Engineer: The target is an antitoxin Xre/MbcA/ParS-like toxin-binding domain-containing protein from Gammaproteobacteria: MDIETWNKYVDCFRKEFDSCDFKDELINVCGGYDDVACAVFFHTRSNAIKWMNSKLPALENKIPRQEIDNGNIISVRKVILRMPC

The starting antibody Fv is: VH: EVQLVQSGAEVKKPGASVKVSCKASGYTPLFSIDHWVRQAPGQGLEWIGGINAEKGVIKYRQKFQGRVTMTADTSTSTVYMELSSLRSEDTAVYYCARQEYDLFYGPTTVVLDVWGQGTLVTVSS VL: DVQVTQSPSSLSASVGDRVTITCRSSQSLVDDYGDKWLSWYLHKPGKAPQLLIYEASNRASGVPDRFSGSGSGTDFTLTISSLQPEDFATYYCMQGYEYPLTFGQGTKVEIK

In silico complex, binder last:
């Protein structure tokens, strides 16, 4: 996956991320990756923390936070790219 | 089980506007994108646009851009499609159709699971 | 825009016949994860369209076993294994790969 394409995708959501009341907490849950936090907030809104801590079938029933901690952030970004807009 | 109920038939003159409603009822744990599809007499199905009220995202087919407005009232579980500057070729049955998805299941393909009963809009002088 | 084209535009068949309708896309409808963004709908006069097949081959709830879907890439097929009198309808494929969503032109199935 091309990181420049990912960054362009995320840039579409950055303005809305300013409305997130729990921005710093979400960035922390995302392992400090504000690009992931931004995109997860766009797609899941108030469910963002729960989403990051839930087993996801699209991620082989793994937890996004744990995958980031294990160095598998690319897999998490791929799941996010496929979420409906 | 979700059901979509649309507003009743409309007769309009050229140049007028029409606003069709689509009210969802029933329980689902799923989220949705609501689409509008029409069928003119003797023609196939034509997608007009869709609205994701949760994310504030609206998409229109380009040929309707500037004439169509889609809105949602989440307190009543109702979406609306307004088509302005009506022409005789806008005579059609207008359907709302729902794409359901689960935030926690993961990505799914676009599928129009549930359809409203249709609203006939007739544009004549 | 992704275009989808159905064949045939219409057909006549007898009860009990096997019917095959094809849908061809101007580009692949299969994503990097193998998901197929093609669905089939049935539309009877005076009724709302009804989902038959999703993700190219999965039968929607309540759809009889005689309906099946297959295909990948750009070529997809809806098969009715034994045509019944209630199967008189127009059938549409739809691609959901990218906006705008687009339908095939429809295949009218007439029963003799």
């Amino acid at each position: 996956m091309d990181i420049e394409t990912w960054n362009k995708y995320v840039d579409c959501f950055r303005k809305e991320f300013d409305s997130c009341d729990f921005k710093d907490e979400l960035i922390n849950v995302c392992g400090g990756y504000d690009d992931v936090a931004c995109a997860v907030f766009f797609h899941t809104r108030s469910n963002a923390i729960k989403w990051m801590n839930s087993k996801l079938p699209a991620l082989e029933n793994k937890i996004p936070r744990q995958e980031i901690d294990n160095g598998n952030i690319i897999s998490v970004r791929k799941v996010i790219l496929r979420m409906p807009c | 089980e979700v059901q979509l109920v649309q507003s009743g038939a409309e007769v309009k003159k050229p140049g007028a506007s029409v606003k069709v409603s689509c009210k969802a009822s029933g329980y689902t744990p799923l989220f949705s994108i609501d689409h509008w599809v029409r069928q003119a007499p003797g023609q196939g199905l034509e997608w007009i646009g869709g609205i994701n009220a949760e994310k504030g995202v609206i998409k229109y087919r380009q040929k309707f851009q500037g004439r169509v407005t889609m809105t949602a009232d989440t307190s009543t579980s109702t979406v609306y499609m307004e088509l302005s500057s009506l022409r005789s070729e806008d005579t059609a049955v207008y359907y709302c159709a729902r794409q359901e998805y689960d935030l926690f299941y993961g990505p799914t393909t676009v599928v129009l699971d549930v359809w409203g009963q249709g609203t006939l809009v007739t544009v004549s002088s | 825009d992704v275009q989808v084209t159905q064949s045939p535009s219409s057909l006549s068949a007898s009860v009990g016949d096997r019917v095959t309708i094809t849908c061809r896309s101007s580009q692949s409808l299969v994503d990097d994860y193998g998901d197929k963004w093609l669905s089939w709908y049935l539309h009877k006069p005076g009724k709302a369209p009804q989902l038959l097949i999703y993700e190219a081959s999965n039968r929607a709830s309540g759809v009889p076993d005689r309906f099946s879907g297959s295909g990948s890439g750009t070529d997809f097929t809806l098969t009715i294994s034994s045509l019944q009198p209630e199967d008189f309808a127009t059938y549409y494929c739809m691609q959901g790969y990218e906006y705008p969503l687009t339908f095939g032109q429809g295949t009218k199935v007439e029963i003799k």

Analyst: All structures and outcomes here are computed predictions, with no binding measurements behind them.

Engineer: The first trial is L:Tyr33 to Asp, numbering each chain sequentially, with L: for light, H: for heavy and no prefix for the target. Does this variant retain less affinity than the start?

Analyst: No, it is predicted to retain about the same. This CDR-L1 tyrosine rests against Arg82, on a target helix. Aspartate forms a salt bridge there instead, but L:Asp35 loses its own bridge to Arg82, so one charge pair may simply replace another. H:Lys55 also loses contact with Arg45 and Cys85. The start remains the working design.

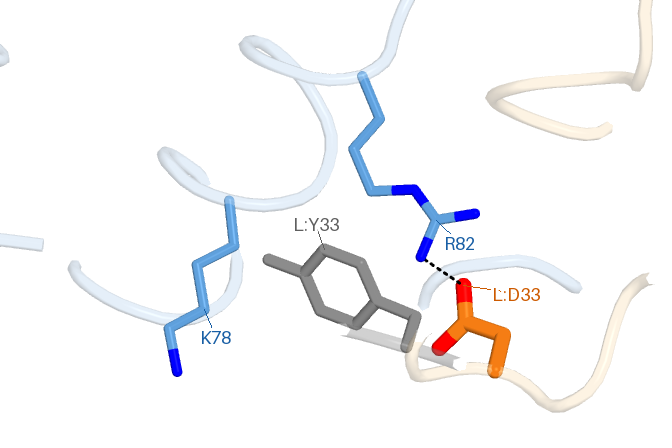
L:Tyr33 to Asp, with the old side chain gray, the new one orange, and target residues Lys78 and Arg82 blue. Each close-up shows one of several predicted models, with close polar atoms joined by dashes; some don't hold up in repeat predictions, and the text doesn't count them.

Engineer: Does the H:Lys55 to Tyr variant bind less well than the working design?

Analyst: Yes, less well in the prediction. This CDR-H2 lysine lies against Phe42, His43 and Cys85. It hydrogen-bonds to His43 and the Pro84 backbone, while its own backbone bonds to Arg45. Tyrosine cannot be placed reliably, which suggests that a rigid ring substitutes poorly for a flexible, amine-tipped chain. Lysine stays.

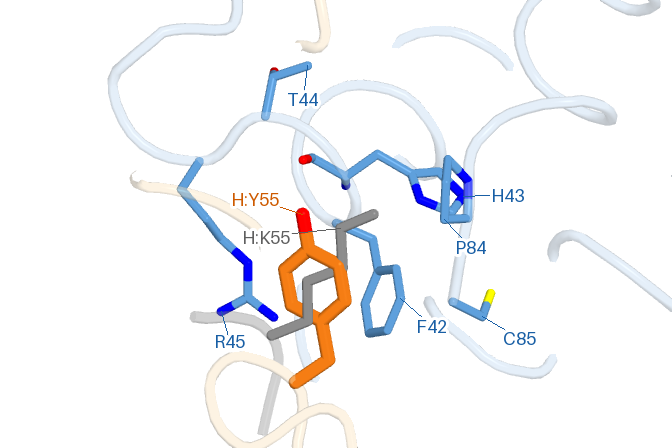
H:Lys55 to Tyr, with target residues Phe42, His43, Arg45, Pro84 and Cys85.

Engineer: Summarise what H:Glu54 to Gln does to binding.

Analyst: Predicted binding is essentially unaltered. Either residue at this CDR-H2 position only grazes Arg45, so the negative charge seems to contribute little despite the nearby arginine. The working design keeps glutamate.

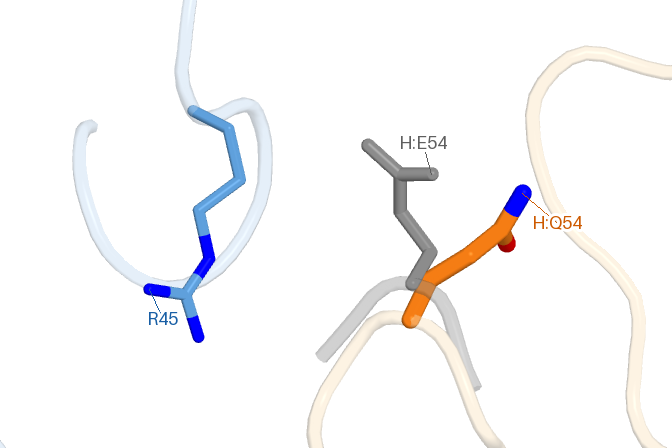
H:Glu54 to Gln beside target Arg45.

Engineer: Describe the expected effect of H:Thr108 to Phe.

Analyst: Improvement. Threonine at this CDR-H3 position has no lasting contact with the target, whereas phenylalanine reaches Arg82, Met83 and Pro84. Covering that largely nonpolar stretch probably outweighs two losses: the contact of H:Pro107 with Arg82, and the backbone hydrogen bond between H:Lys55 and Arg45. The change joins the working design.

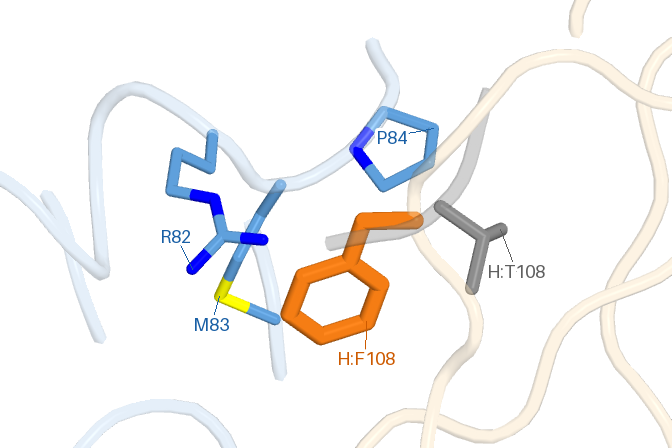
H:Thr108 to Phe, with target residues Arg82, Met83 and Pro84.

Engineer: Would H:Tyr105 to Arg make the binder better?

Analyst: Probably not; predicted binding looks unchanged. This CDR-H3 tyrosine sits against Pro57 in a target loop, and arginine only brushes it. Aromatic rings often pair well with proline, but this pairing appears to add little. Tyrosine stays.

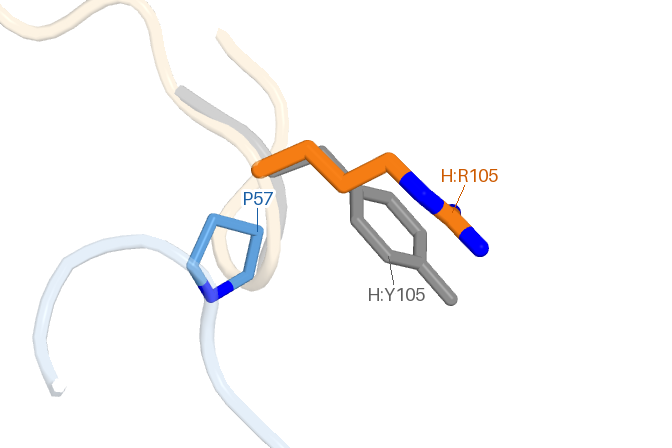
H:Tyr105 to Arg beside target Pro57.

Engineer: What's L:Tyr33 to Phe likely to do to binding?

Analyst: Enhance it, according to the prediction. Tyrosine contacts Arg82, while phenylalanine also meets Lys78 and Val79 along the same helix. Without the hydroxyl, the ring may settle more easily against valine and the hydrocarbon parts of lysine and arginine. This change is carried forward.

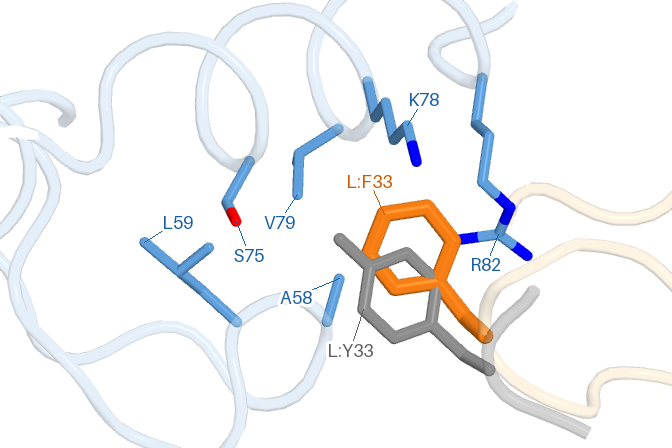
L:Tyr33 to Phe, with target residues including Lys78, Val79 and Arg82.

Engineer: Does the H:Tyr105 to Val variant retain less affinity than the working design?

Analyst: No, its modelled affinity is about the same. Valine trades the ring's contact with Pro57 for glancing touches on Pro57 and Ala58. Nearby, H:Leu103 gains His43 and Met83 but loses Asn47, while H:Phe104 gains Asn47 and loses Leu56. The reshuffle brings no evident advantage and is not adopted.

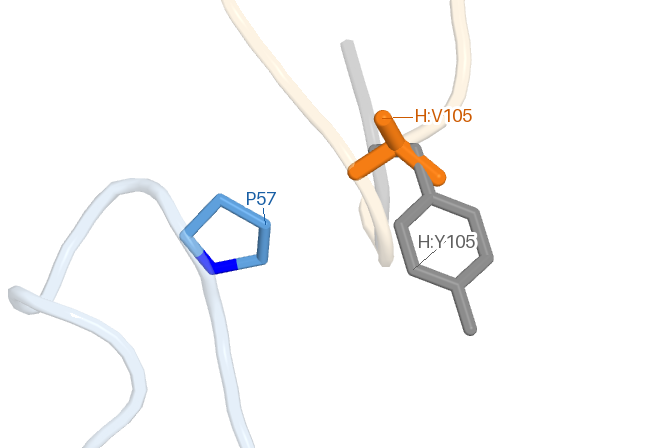
H:Tyr105 to Val beside target Pro57.

Engineer: Does H:Tyr105 to Trp make it bind less well?

Analyst: No, it is expected to bind about as well. Tryptophan rests on Pro57 as tyrosine does, and its larger ring finds no new partner. With arginine and valine also neutral, this position seems tolerant of both size and chemistry. The working design keeps tyrosine.

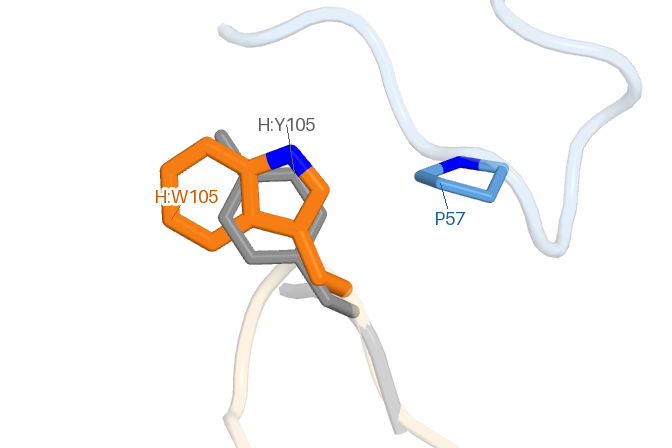
H:Tyr105 to Trp beside target Pro57.

Engineer: Summarise the binding consequence of H:Phe108 to Trp.

Analyst: Enhanced binding is predicted. Tryptophan keeps the contacts with Arg82, Met83 and Pro84 and extends to Ala58 and Val79. Here the larger ring has more nonpolar surface within reach, and spanning it plausibly explains the gain. Tryptophan goes into the working design.

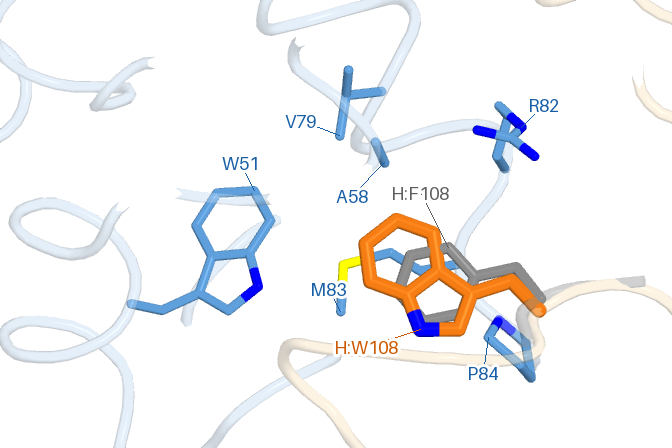
H:Phe108 to Trp, with target residues including Ala58, Val79, Arg82, Met83 and Pro84.

Engineer: What is predicted for L:Asp35 to Tyr?

Analyst: Decline. This CDR-L1 aspartate bridges to Arg82 in the starting design, although it has no consistent contact in the working design. Tyrosine merely skims Pro57 and Ala58. Removing a negative charge near Arg82 may matter, but the contacts do not settle the cause. Aspartate stays.

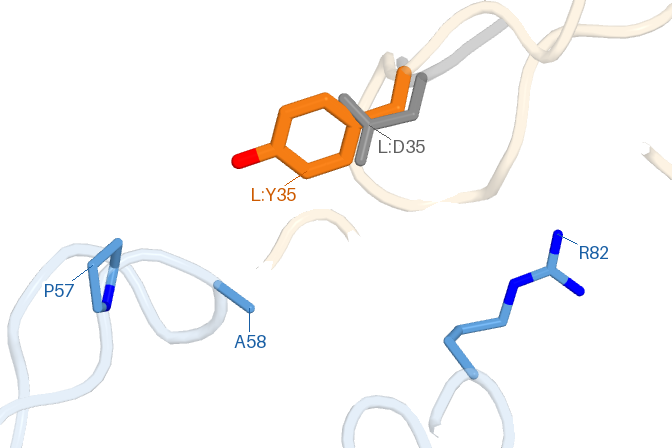
L:Asp35 to Tyr, with target residues Pro57, Ala58 and Arg82.

Engineer: Would H:Ile33 to Phe make the binder better?

Analyst: Probably not; the prediction looks worse. This CDR-H1 isoleucine lightly touches Pro84 and Cys85. Phenylalanine presses more fully on Cys85, but H:Asn52 loses that residue, H:Lys55 loses a hydrogen bond to the His43 backbone, and L:Phe33 loses Val79. The added bulk may unsettle the wider fit, and the change is dropped.

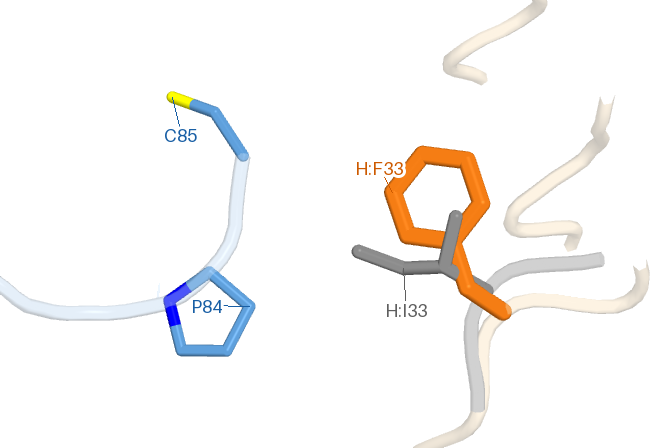
H:Ile33 to Phe, with target residues Pro84 and Cys85.

Engineer: What's H:Leu103 to Tyr likely to do to binding?

Analyst: It is predicted to diminish it greatly. This CDR-H3 leucine lies against Thr44 and Asn47, and its backbone hydrogen-bonds to Trp51. Tyrosine keeps that bond and Thr44, reaches His43 and Met83, and bonds to the His43 backbone. However, it gives up Asn47, and H:Phe104 loses Leu56. The ring may be too large here, though the contacts alone hardly explain so steep a fall. Leucine stays in the working design.

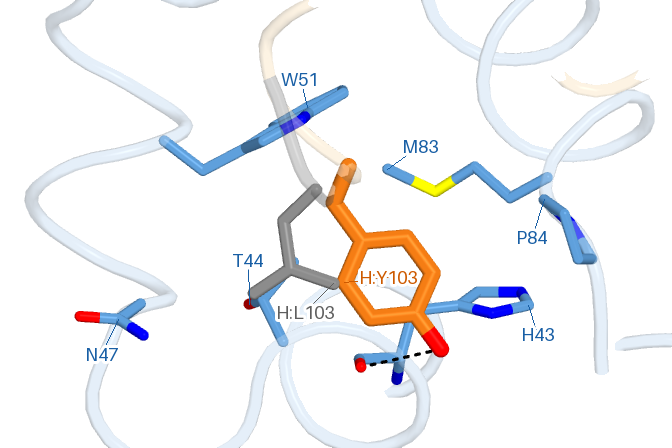
H:Leu103 to Tyr, with target residues including His43, Thr44, Asn47, Trp51 and Met83.

Engineer: Does the H:Phe104 to Trp variant retain less affinity than the working design?

Analyst: Yes, far less, as computed. This CDR-H3 phenylalanine nestles among Lys50, Trp51, Ser54 and Leu56, where a target helix gives way to a loop. Tryptophan exchanges Ser54 for Asn47 and keeps the rest. That modest shift doesn't explain the large penalty, but the site may be shaped for the smaller ring. Phenylalanine is retained.

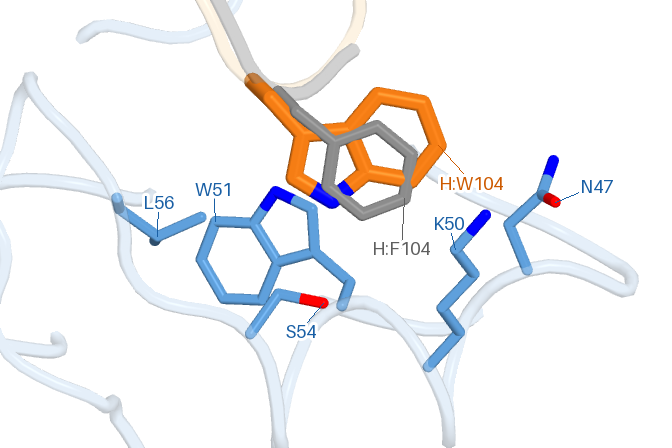
H:Phe104 to Trp, with target residues Asn47, Lys50, Trp51, Ser54 and Leu56.

Engineer: Does the H:Gln99 to Val variant bind less well?

Analyst: Yes, modelled binding is weaker. Glutamine, near the base of CDR-H3, just reaches Pro84, while valine makes no persistent contact. H:Lys55 also loses its hydrogen bond to the His43 backbone. Glutamine may therefore help indirectly, by supporting the surrounding loops, and it stays.

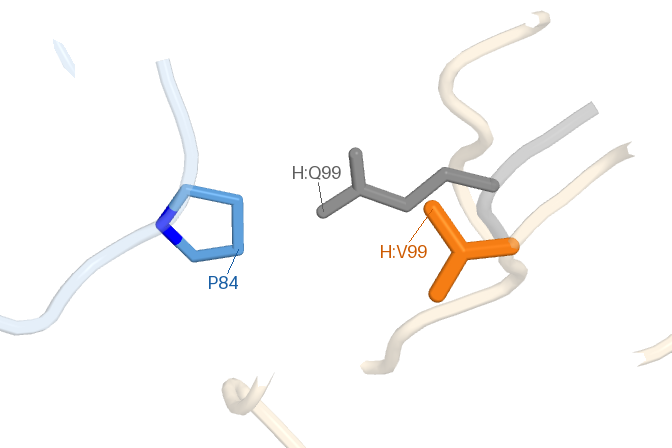
H:Gln99 to Val beside target Pro84.

Engineer: Summarise the effect of H:Trp108 to Val.

Analyst: Sharply reduced binding is predicted. Tryptophan's broad contact with Ala58, Val79, Arg82, Met83 and Pro84 shrinks to faint touches on Arg82 and Pro84. H:Phe104 gains Asn47, but H:Lys55 again loses its bond to the His43 backbone. Being nonpolar is apparently not enough here without reach. Tryptophan remains.

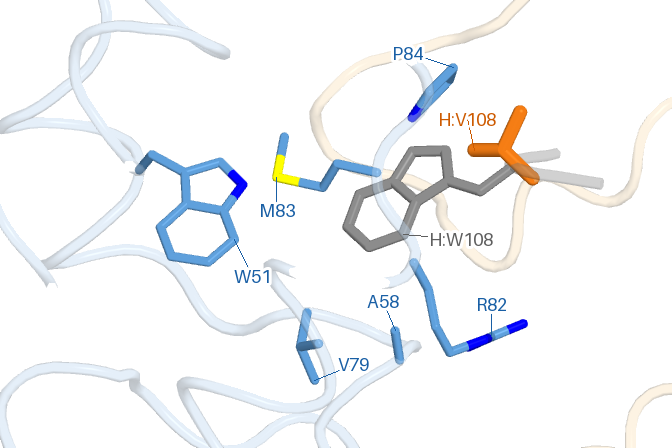
H:Trp108 to Val, with target residues including Ala58, Val79, Arg82, Met83 and Pro84.

Engineer: Describe the predicted consequence of H:Leu103 to Ile.

Analyst: Improvement. Isoleucine preserves the contacts with Thr44 and Asn47 and the backbone hydrogen bond to Trp51, and now also fits against Trp51 and Met83. The two side chains are the same size, so branching closer to the backbone probably suits this surface better. The change is kept.

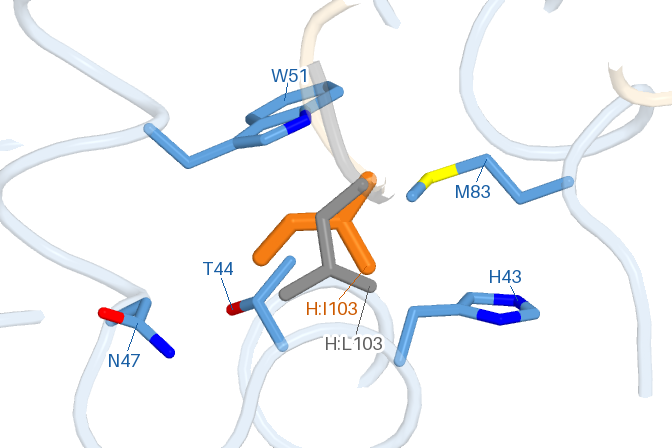
H:Leu103 to Ile, with target residues His43, Thr44, Asn47, Trp51 and Met83.

Engineer: Which design comes out best overall?

Analyst: The one combining H:Leu103 to Ile, H:Thr108 to Trp and L:Tyr33 to Phe. It is predicted to bind far better than the start, with a confidently modelled interface. Its sequence is: VH: EVQLVQSGAEVKKPGASVKVSCKASGYTPLFSIDHWVRQAPGQGLEWIGGINAEKGVIKYRQKFQGRVTMTADTSTSTVYMELSSLRSEDTAVYYCARQEYDIFYGPWTVVLDVWGQGTLVTVSS VL: DVQVTQSPSSLSASVGDRVTITCRSSQSLVDDFGDKWLSWYLHKPGKAPQLLIYEASNRASGVPDRFSGSGSGTDFTLTISSLQPEDFATYYCMQGYEYPLTFGQGTKVEIK

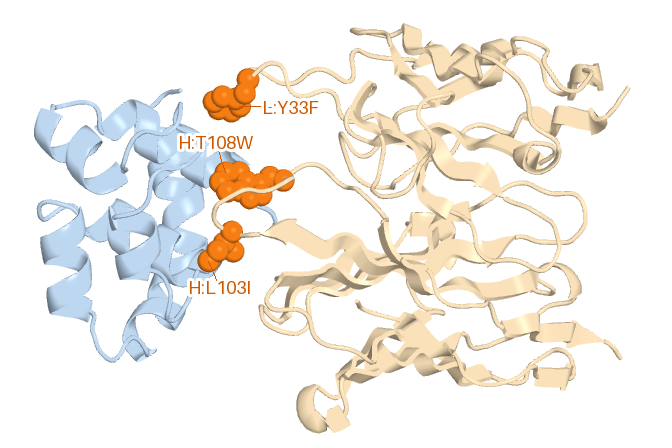
The whole final complex, with the target pale blue, the binder pale orange, and side chains that differ from the start as orange spheres.

Engineer: What does this target want from a binder?

Analyst: The predictions favor closely fitted nonpolar side chains in CDR-H3. That means a large aromatic at H:108, best of those tried as tryptophan, spanning Ala58, Val79 and Arg82 through Pro84. It also means isoleucine at H:103, with its backbone bonded to Trp51, and phenylalanine at H:104 against Trp51 and Leu56.

Around that core, they favor L:Phe33 against Lys78 and Arg82, and L:Asp35, which bridges to Arg82 in the final design. H:Lys55 holds Phe42 and His43, while H:Tyr101 and H:Asn52 cover Pro84 and Cys85, though neither is varied here. H:54 and H:105 accept the substitutions tried without benefit.

They argue against bigger rings at H:103 or H:104, aromatics replacing H:Ile33, H:Lys55 or L:Asp35, and shrinking H:Gln99 or H:Trp108 to valine. Extra bulk appears to pay where uncovered target surface lies within reach, while a position that already fits may gain more from a change of shape.